# Nanobody design against CutA

The target was the divalent-cation tolerance protein CutA.

Target sequence: MMHVLLTTVDDRRKAEELARRVVEEGLAACVTVIPGATSFYRWRGKMERAGELVLLMKTLRPRKLMERLKEIHPYEVPELLVLRVGASREYLRWAEEETG

Starting nanobody, numbered sequentially along the chain: QVQLVESGGGLVQAGGSLRLSCAASGFLPDVVGMRWYRQAPGKEREWVAAIKLLDGSTYYADSVKGRFTISRDNAKNTVYLQMNSLKPEDTAVYYCNVVKLKTFRREEEYWGQGTQVTVSA

Predicted structure:
Amino acid sequence: MMHVLLTTVDDRRKAEELARRVVEEGLAACVTVIPGATSFYRWRGKMERAGELVLLMKTLRPRKLMERLKEIHPYEVPELLVLRVGASREYLRWAEEETG
Amino acid sequence: QVQLVESGGGLVQAGGSLRLSCAASGFLPDVVGMRWYRQAPGKEREWVAAIKLLDGSTYYADSVKGRFTISRDNAKNTVYLQMNSLKPEDTAVYYCNVVKLKTFRREEEYWGQGTQVTVSA
């Protein structure tokens, strides 16, 4: 029932704006913004790295959140990973109340 | 350096139509999105429309929905904005914005210099 949507953004102001918007729109109960991440990946045969912020979006509406993020995410091709998670009963109830 | 060039702006009466186009002056690989923005005098630049090139999805600001259509020419890497039922409130400098991948995790934006659209009452 509860999901965490993981995405990344390379700018603190854009990350915080995105977090605020999805919480305000009721698509996420909470978004945690974690600075200081480094991503390592290959691109056309070369090792690349990028500094970014990770956003953990706690949501009861992962599909709706995903579709909204395709529209408003600062990147045209964003990382959008969804994990189904267990949650404590109290946290789940709160999330239901704040996004219901 | 690749430049974006907008064209098609001008003066038009309310209710009229204009078609804006935006083309790159050279080779611009790995384009993933194209957008239009506008800026009226004394106001902040606002987003108008977008097209995602990987799946063709289009998006519009509420103020232009149903009146404006963004499209692209697949062969030319050119983006268009068809503006119908124009209102004086649409008066602004319209900017083309193109997003390309520098790497999979790094995007770069390119901006045109703008084209003036003036809608008279």

All structures and binding outcomes here are computational predictions, and none was measured.

## CDR3 and the target's strands

The first mutant combined F104→I and R105→Y in CDR3 and was predicted to bind better than the starting design, so it became the parent. I104 lay against the target's Y41 and W43, as the phenylalanine had. Y105 gave up the arginine's hydrogen bond to target T8 and salt bridges to E52 and E79, instead resting against S39, Y41, E52 and E79 and hydrogen-bonding to E79. Broader packing may have repaid the lost charge pairing, but neither swap was tested alone.

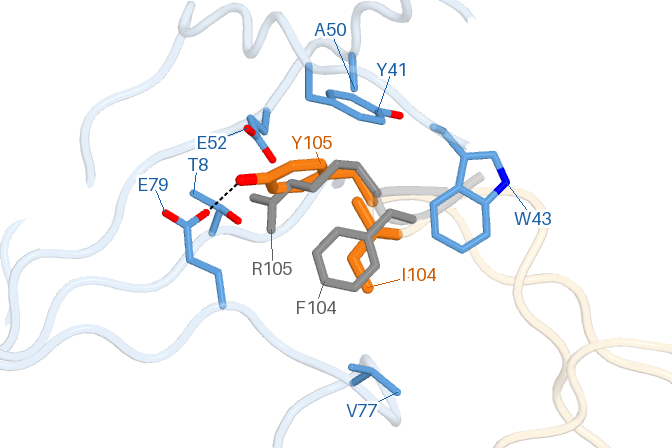
F104→I and R105→Y near target Y41, W43, E52 and E79, with old side chains gray, new ones orange and target residues blue. Each close-up shows one of several predicted models, with close polar atoms joined by dashes; the text follows the consensus of the predictions, so the two can differ.

With T103→I, predicted binding was far worse than the parent's. The threonine had hydrogen-bonded to target Y41 while fitting against Y41, W43 and E48, whereas the mutant could not be placed reliably on the target. Isoleucine lacks the hydroxyl and adds bulk, and either could have mattered.

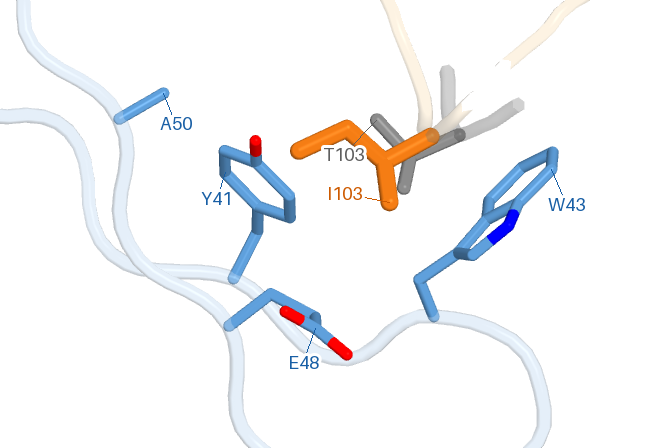
T103→I beside target Y41, W43 and E48.

E107→Q improved predicted binding and was carried forward. The glutamate had hydrogen-bonded to the backbone of target E76 and V77. Glutamine bonded to the backbone of P74 and E76 and stayed against Y75, while binder R106 gained a salt bridge to target D10. A neutral amide, able to donate hydrogen bonds, probably suited this acidic loop better than another negative charge.

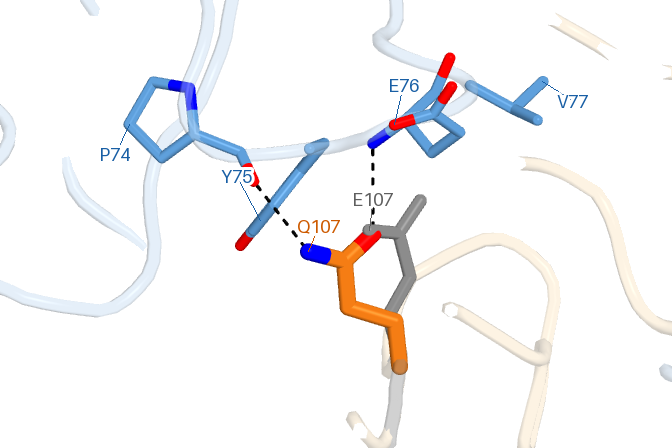
E107→Q with target P74, Y75, E76 and V77.

I104→M left predicted binding about the same, and the parent kept isoleucine. Both side chains touched target Y41, W43 and V77, suggesting that this hydrophobic patch accepted more than one shape. Elsewhere, binder L54 gained contact with target V77, and binder Y105 lost contact with target S39.

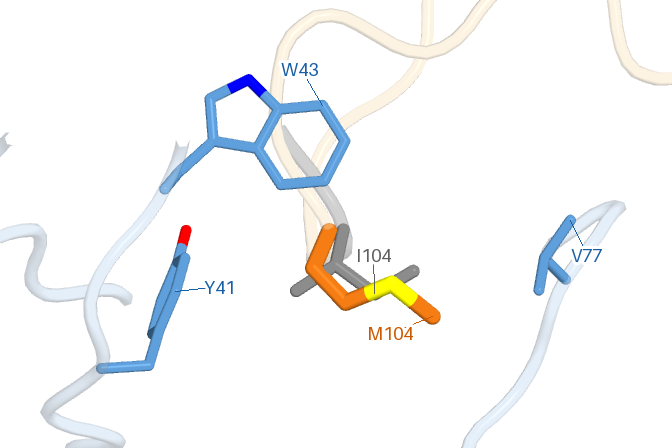
I104→M against target Y41, W43 and V77.

## The CDRs around target E76 and Y41

The mutant pairing V32→N in CDR1 with T103→R in CDR3 was predicted to bind far worse. No dependable binding geometry emerged. In the parent, V32 lay against target E76 and V77, and T103 bonded to target Y41. Making the former polar or the latter long and charged could each have spoiled the fit.

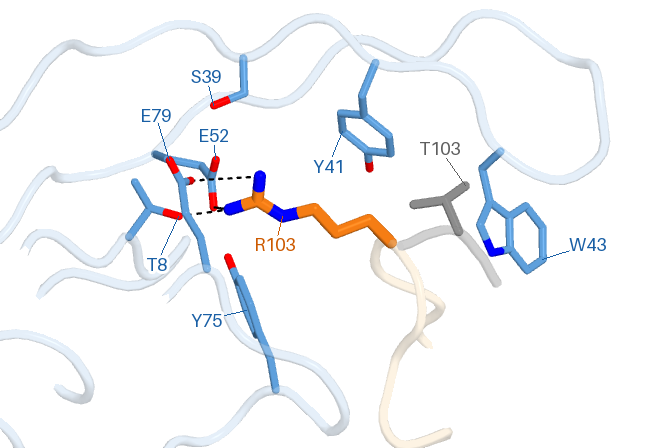
T103→R among target S39, Y41, W43, E52 and E79.

G33→Y, in CDR1, also made predicted binding far worse. The glycine had only grazed target E76, yet with tyrosine there the nanobody found no convincing placement. A ring may simply have had no room so close to the target loop.

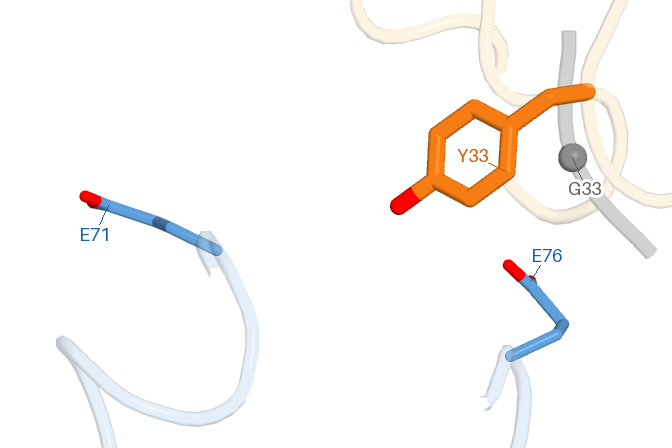
G33→Y near target E71 and E76.

In CDR2, K52→P and Y59→I together were predicted to bind far worse. Binder K52 had formed a salt bridge with target E76 and hydrogen bonds to the backbone of K70 and E76, while proline hardly reached E76. I59 lost the tyrosine's contact with target E71. New contacts from binder L54 and L101 to target V77 apparently could not replace this hold.

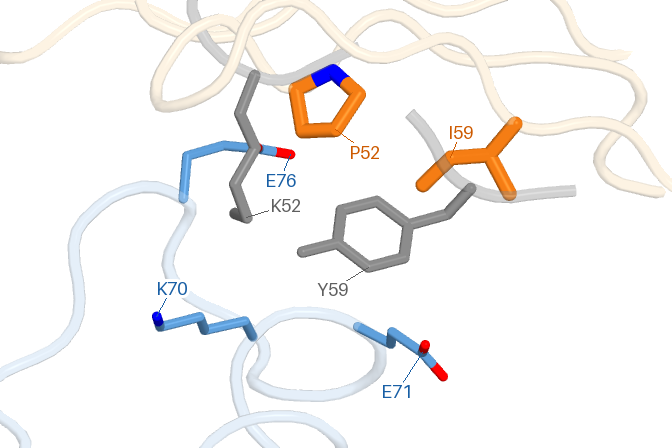
K52→P and Y59→I facing target K70, E71 and E76.

Combining D30→E with T103→S gave worse predicted binding. E30 preserved the salt bridge to target R44. S103 kept the hydrogen bond to target Y41 but no longer touched E48, and binder R106 lost its links to target D10 and the G51 backbone. This hinted that threonine's methyl group was useful, although the swap at 30 may have shared the blame.

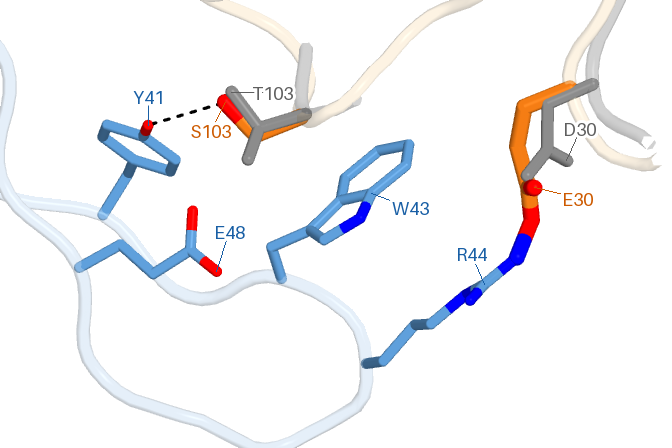
D30→E and T103→S with target Y41, W43, R44 and E48.

On its own, K52→L was predicted to bind far worse. Leucine leaned on target E76 but could supply neither the salt bridge nor the backbone hydrogen bonds. The lysine's charged tip therefore seemed to be what counted, and a new salt bridge from binder R106 to target E52 did not make up for it.

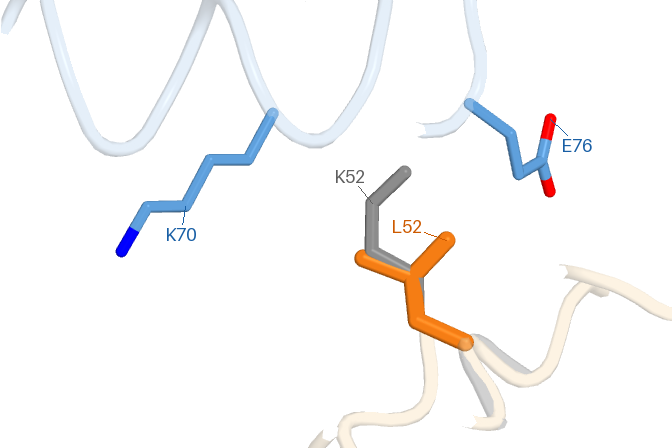
K52→L beside target K70 and E76.

Predicted binding fell sharply when G33→N was joined with Y59→W. N33 hydrogen-bonded to target E76, and W59 met target E71 as the tyrosine had. However, binder K52 lost its packing against target K70 and its bond to the E76 backbone. The asparagine may have made its contact at the lysine's expense, though the two swaps were not separated.

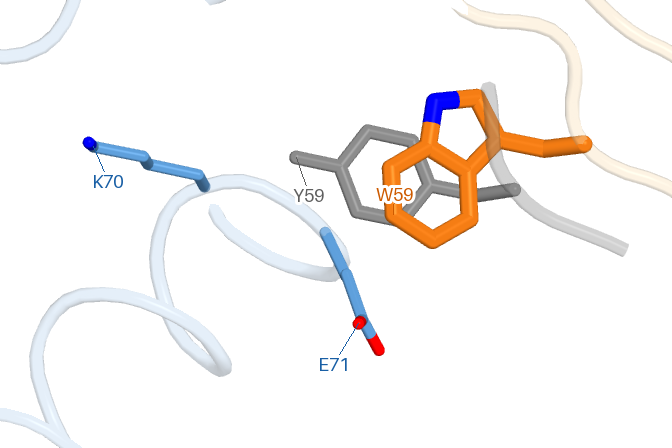
Y59→W next to target K70 and E71.

I104→Y with Y105→R, which restored the starting arginine, was predicted to bind worse. Y104 covered the same target residues as isoleucine. R105 regained the bond to target T8 and the salt bridges to E52 and E79 but did not touch S39, and binder R106 lost its bond to the target's G51 backbone. As in the first mutant, the design with those salt bridges fared less well, though position 104 had again changed too.

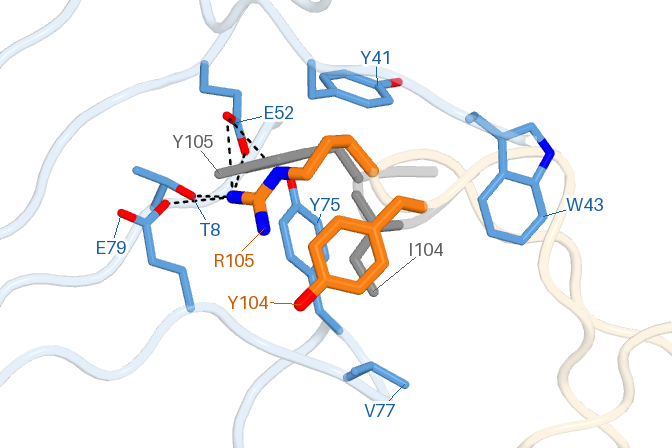
I104→Y and Y105→R among target T8, Y41, W43, E52 and E79.

For G33→R, the prediction was far worse binding. Arginine might in principle have paired with target E76, which the glycine only brushed, but no credible complex was obtained. As with tyrosine, size was the likely obstacle.

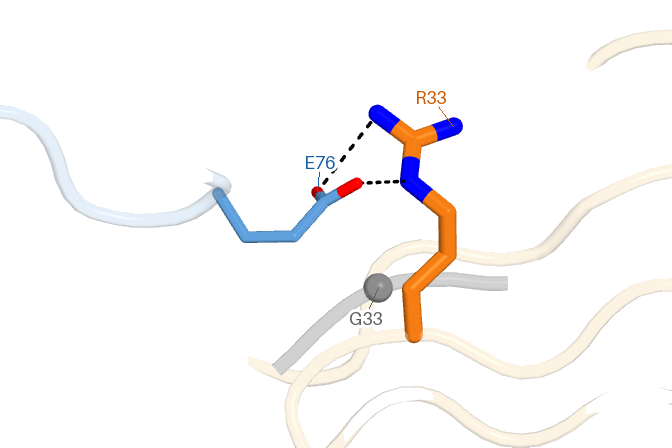
G33→R near target E76.

A mutant carrying V32→W and K102→L was predicted to bind far worse. L102 retained the hydrogen bond to target W43, which came from the binder's backbone. Tryptophan lost the valine's fit against target E76 and V77 and only skimmed E76. Packing also disappeared between binder K52, L101 and Y105 and target K70, W43 and E79, respectively. The bulky ring was the likelier cause, though it was not tested alone.

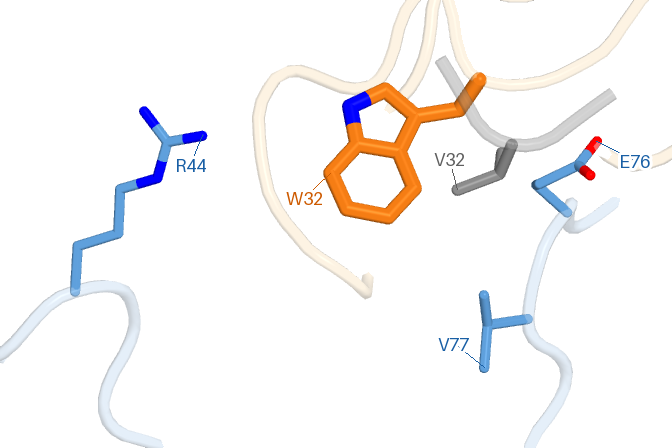
V32→W with target R44, E76 and V77.

G33→F together with T103→K gave far worse predicted binding. The nanobody had no trustworthy position on the target, leaving no new contacts to examine. The swaps put a ring beside target E76 and removed the hydroxyl that bonded to target Y41, and earlier single swaps suggested that either could have been enough.

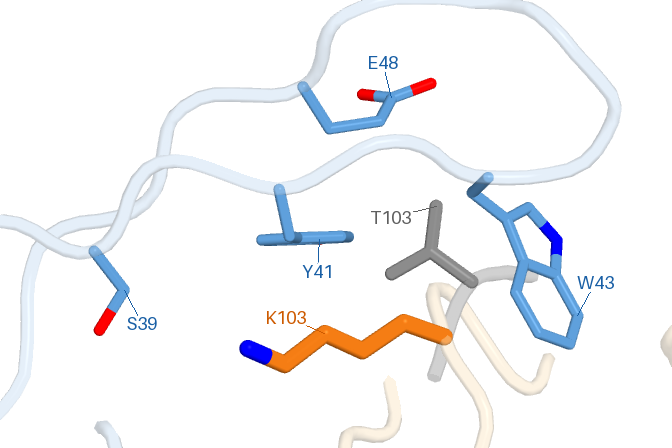
T103→K beside target S39, Y41, W43 and E48.

G33→S was predicted to bind worse. Serine pressed against target E76, and binder K52 again lost its packing on target K70 and its bond to the E76 backbone. Binder L101 and R106 picked up contacts with target V77 and D10, without offsetting the loss. Even a small side chain at 33 thus appeared to disturb the lysine, at less cost than large ones.

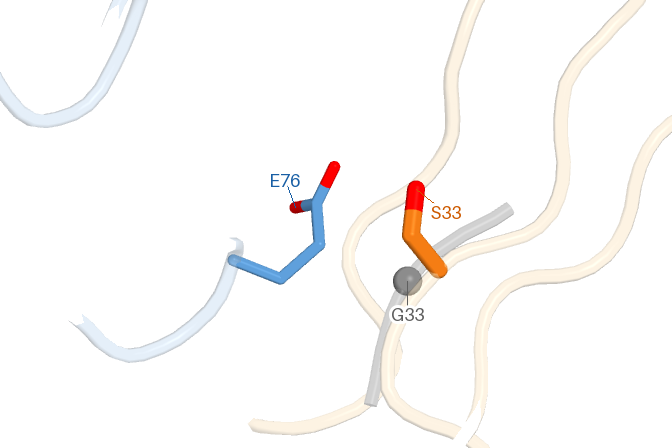
G33→S next to target E76.

Y59→K weakened predicted binding. The new lysine stayed against target E71 and added a salt bridge to it, but binder K52 lost its salt bridge and backbone bond to target E76, along with its packing on K70. A second positive charge in CDR2 may have unsettled K52, trading a valuable interaction for a lesser one.

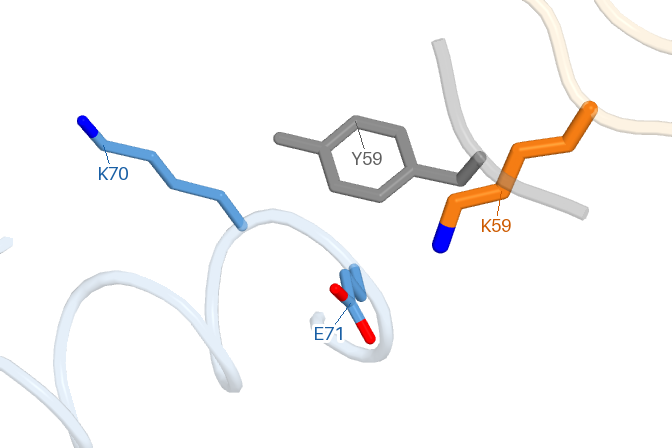
Y59→K facing target K70 and E71.

## The target's E52 and E79 patch and neighbouring loop

Y105→K was predicted to bind better, and this mutant became the parent. Lysine lay along target S39, Y41, A50 and E52 and formed salt bridges with E52 and E79. It seemed to unite tyrosine's packing, including the S39 contact that arginine lacked, with arginine's charge pairing. Binder R106 also shifted, leaving target D10, A50 and G51 for a salt bridge with E48 and a bond to the R49 backbone, which may have contributed.

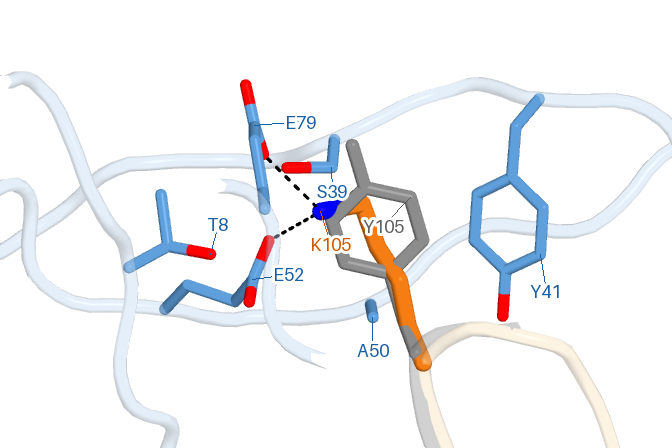
Y105→K among target S39, Y41, A50, E52 and E79.

Against this parent, G33→D with I104→Y was predicted to bind far worse. Y104 kept the contacts with target Y41, W43 and V77. D33 put a negative charge close to target E76, and binder K52 lost its packing on target K70 and its bonds to the K70 and E76 backbone. Repulsion and crowding at 33 offered the simplest explanation, although a cost from Y104 could not be excluded.

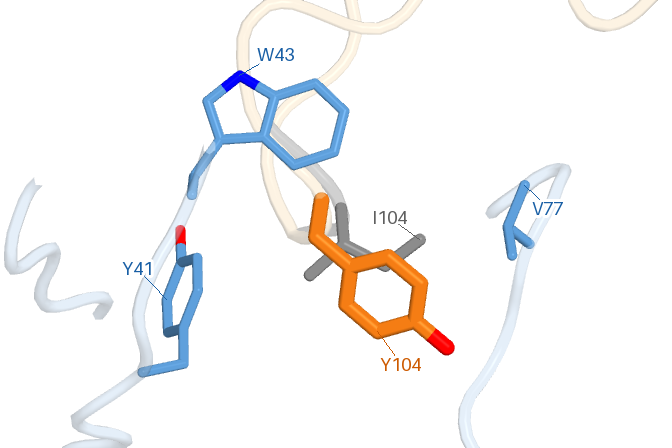
I104→Y against target Y41, W43 and V77.

Q107→R made predicted binding worse, so glutamine stayed. Arginine touched and hydrogen-bonded to target Y75 but gave up the bonds to the P74 and E76 backbone. Binder R35 gained a bond to the target's P74 backbone, while binder K52 lost its salt bridge and backbone bond to target E76. The loop seemed to need well-placed hydrogen bonds more than extra positive charge.

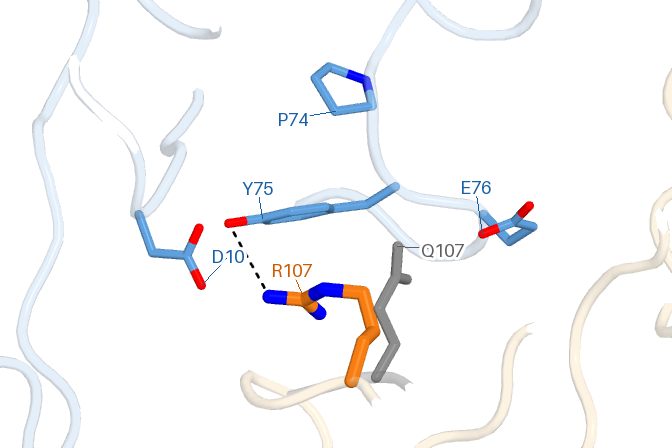
Q107→R with target D10, P74, Y75 and E76.

## The whole interface

The best design carried F104→I, R105→K and E107→Q. It was predicted to bind far better than the starting nanobody, with moderate confidence in the modelled interface.

Final sequence: QVQLVESGGGLVQAGGSLRLSCAASGFLPDVVGMRWYRQAPGKEREWVAAIKLLDGSTYYADSVKGRFTISRDNAKNTVYLQMNSLKPEDTAVYYCNVVKLKTIKRQEEYWGQGTQVTVSA

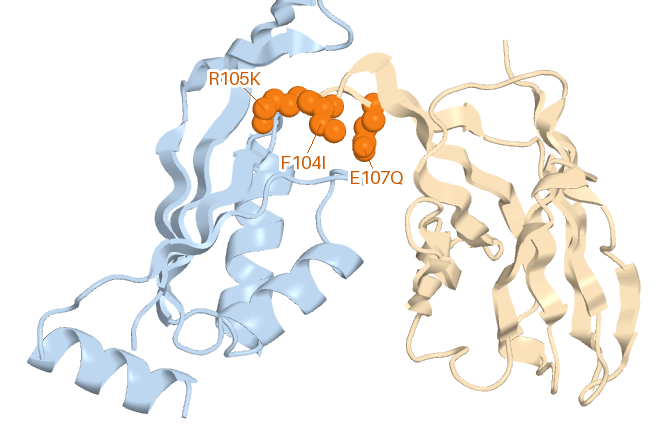
The final complex, with the target pale blue, the binder pale orange and side chains that differ from the start as orange spheres.

Along the target's strands, the predictions favored a small hydroxyl-bearing residue at binder position 103, with threonine bonding to target Y41; every mutant with something larger there lost its reliable placement. Position 104 suited a hydrophobic side chain over target Y41, W43 and V77, with isoleucine and methionine about equal. At 105, lysine did best, supplying both packing and a positive charge for target E52 and E79.

Around the target's E76 loop, the predictions favored a neutral amide at binder 107, glycine at 33 and lysine at 52. The compact V32 and aromatic Y59 were never improved upon, and salt bridges from binder D30 and R35 to target R44 and E76 persisted in the final design. The changes to avoid were a side chain at 33, bulk at 103 and probably 32, and a charge at 107 or a positive one at 59. Every mutant that loosened binder K52's hold on target E76 was predicted to bind worse, whatever new contacts it gained.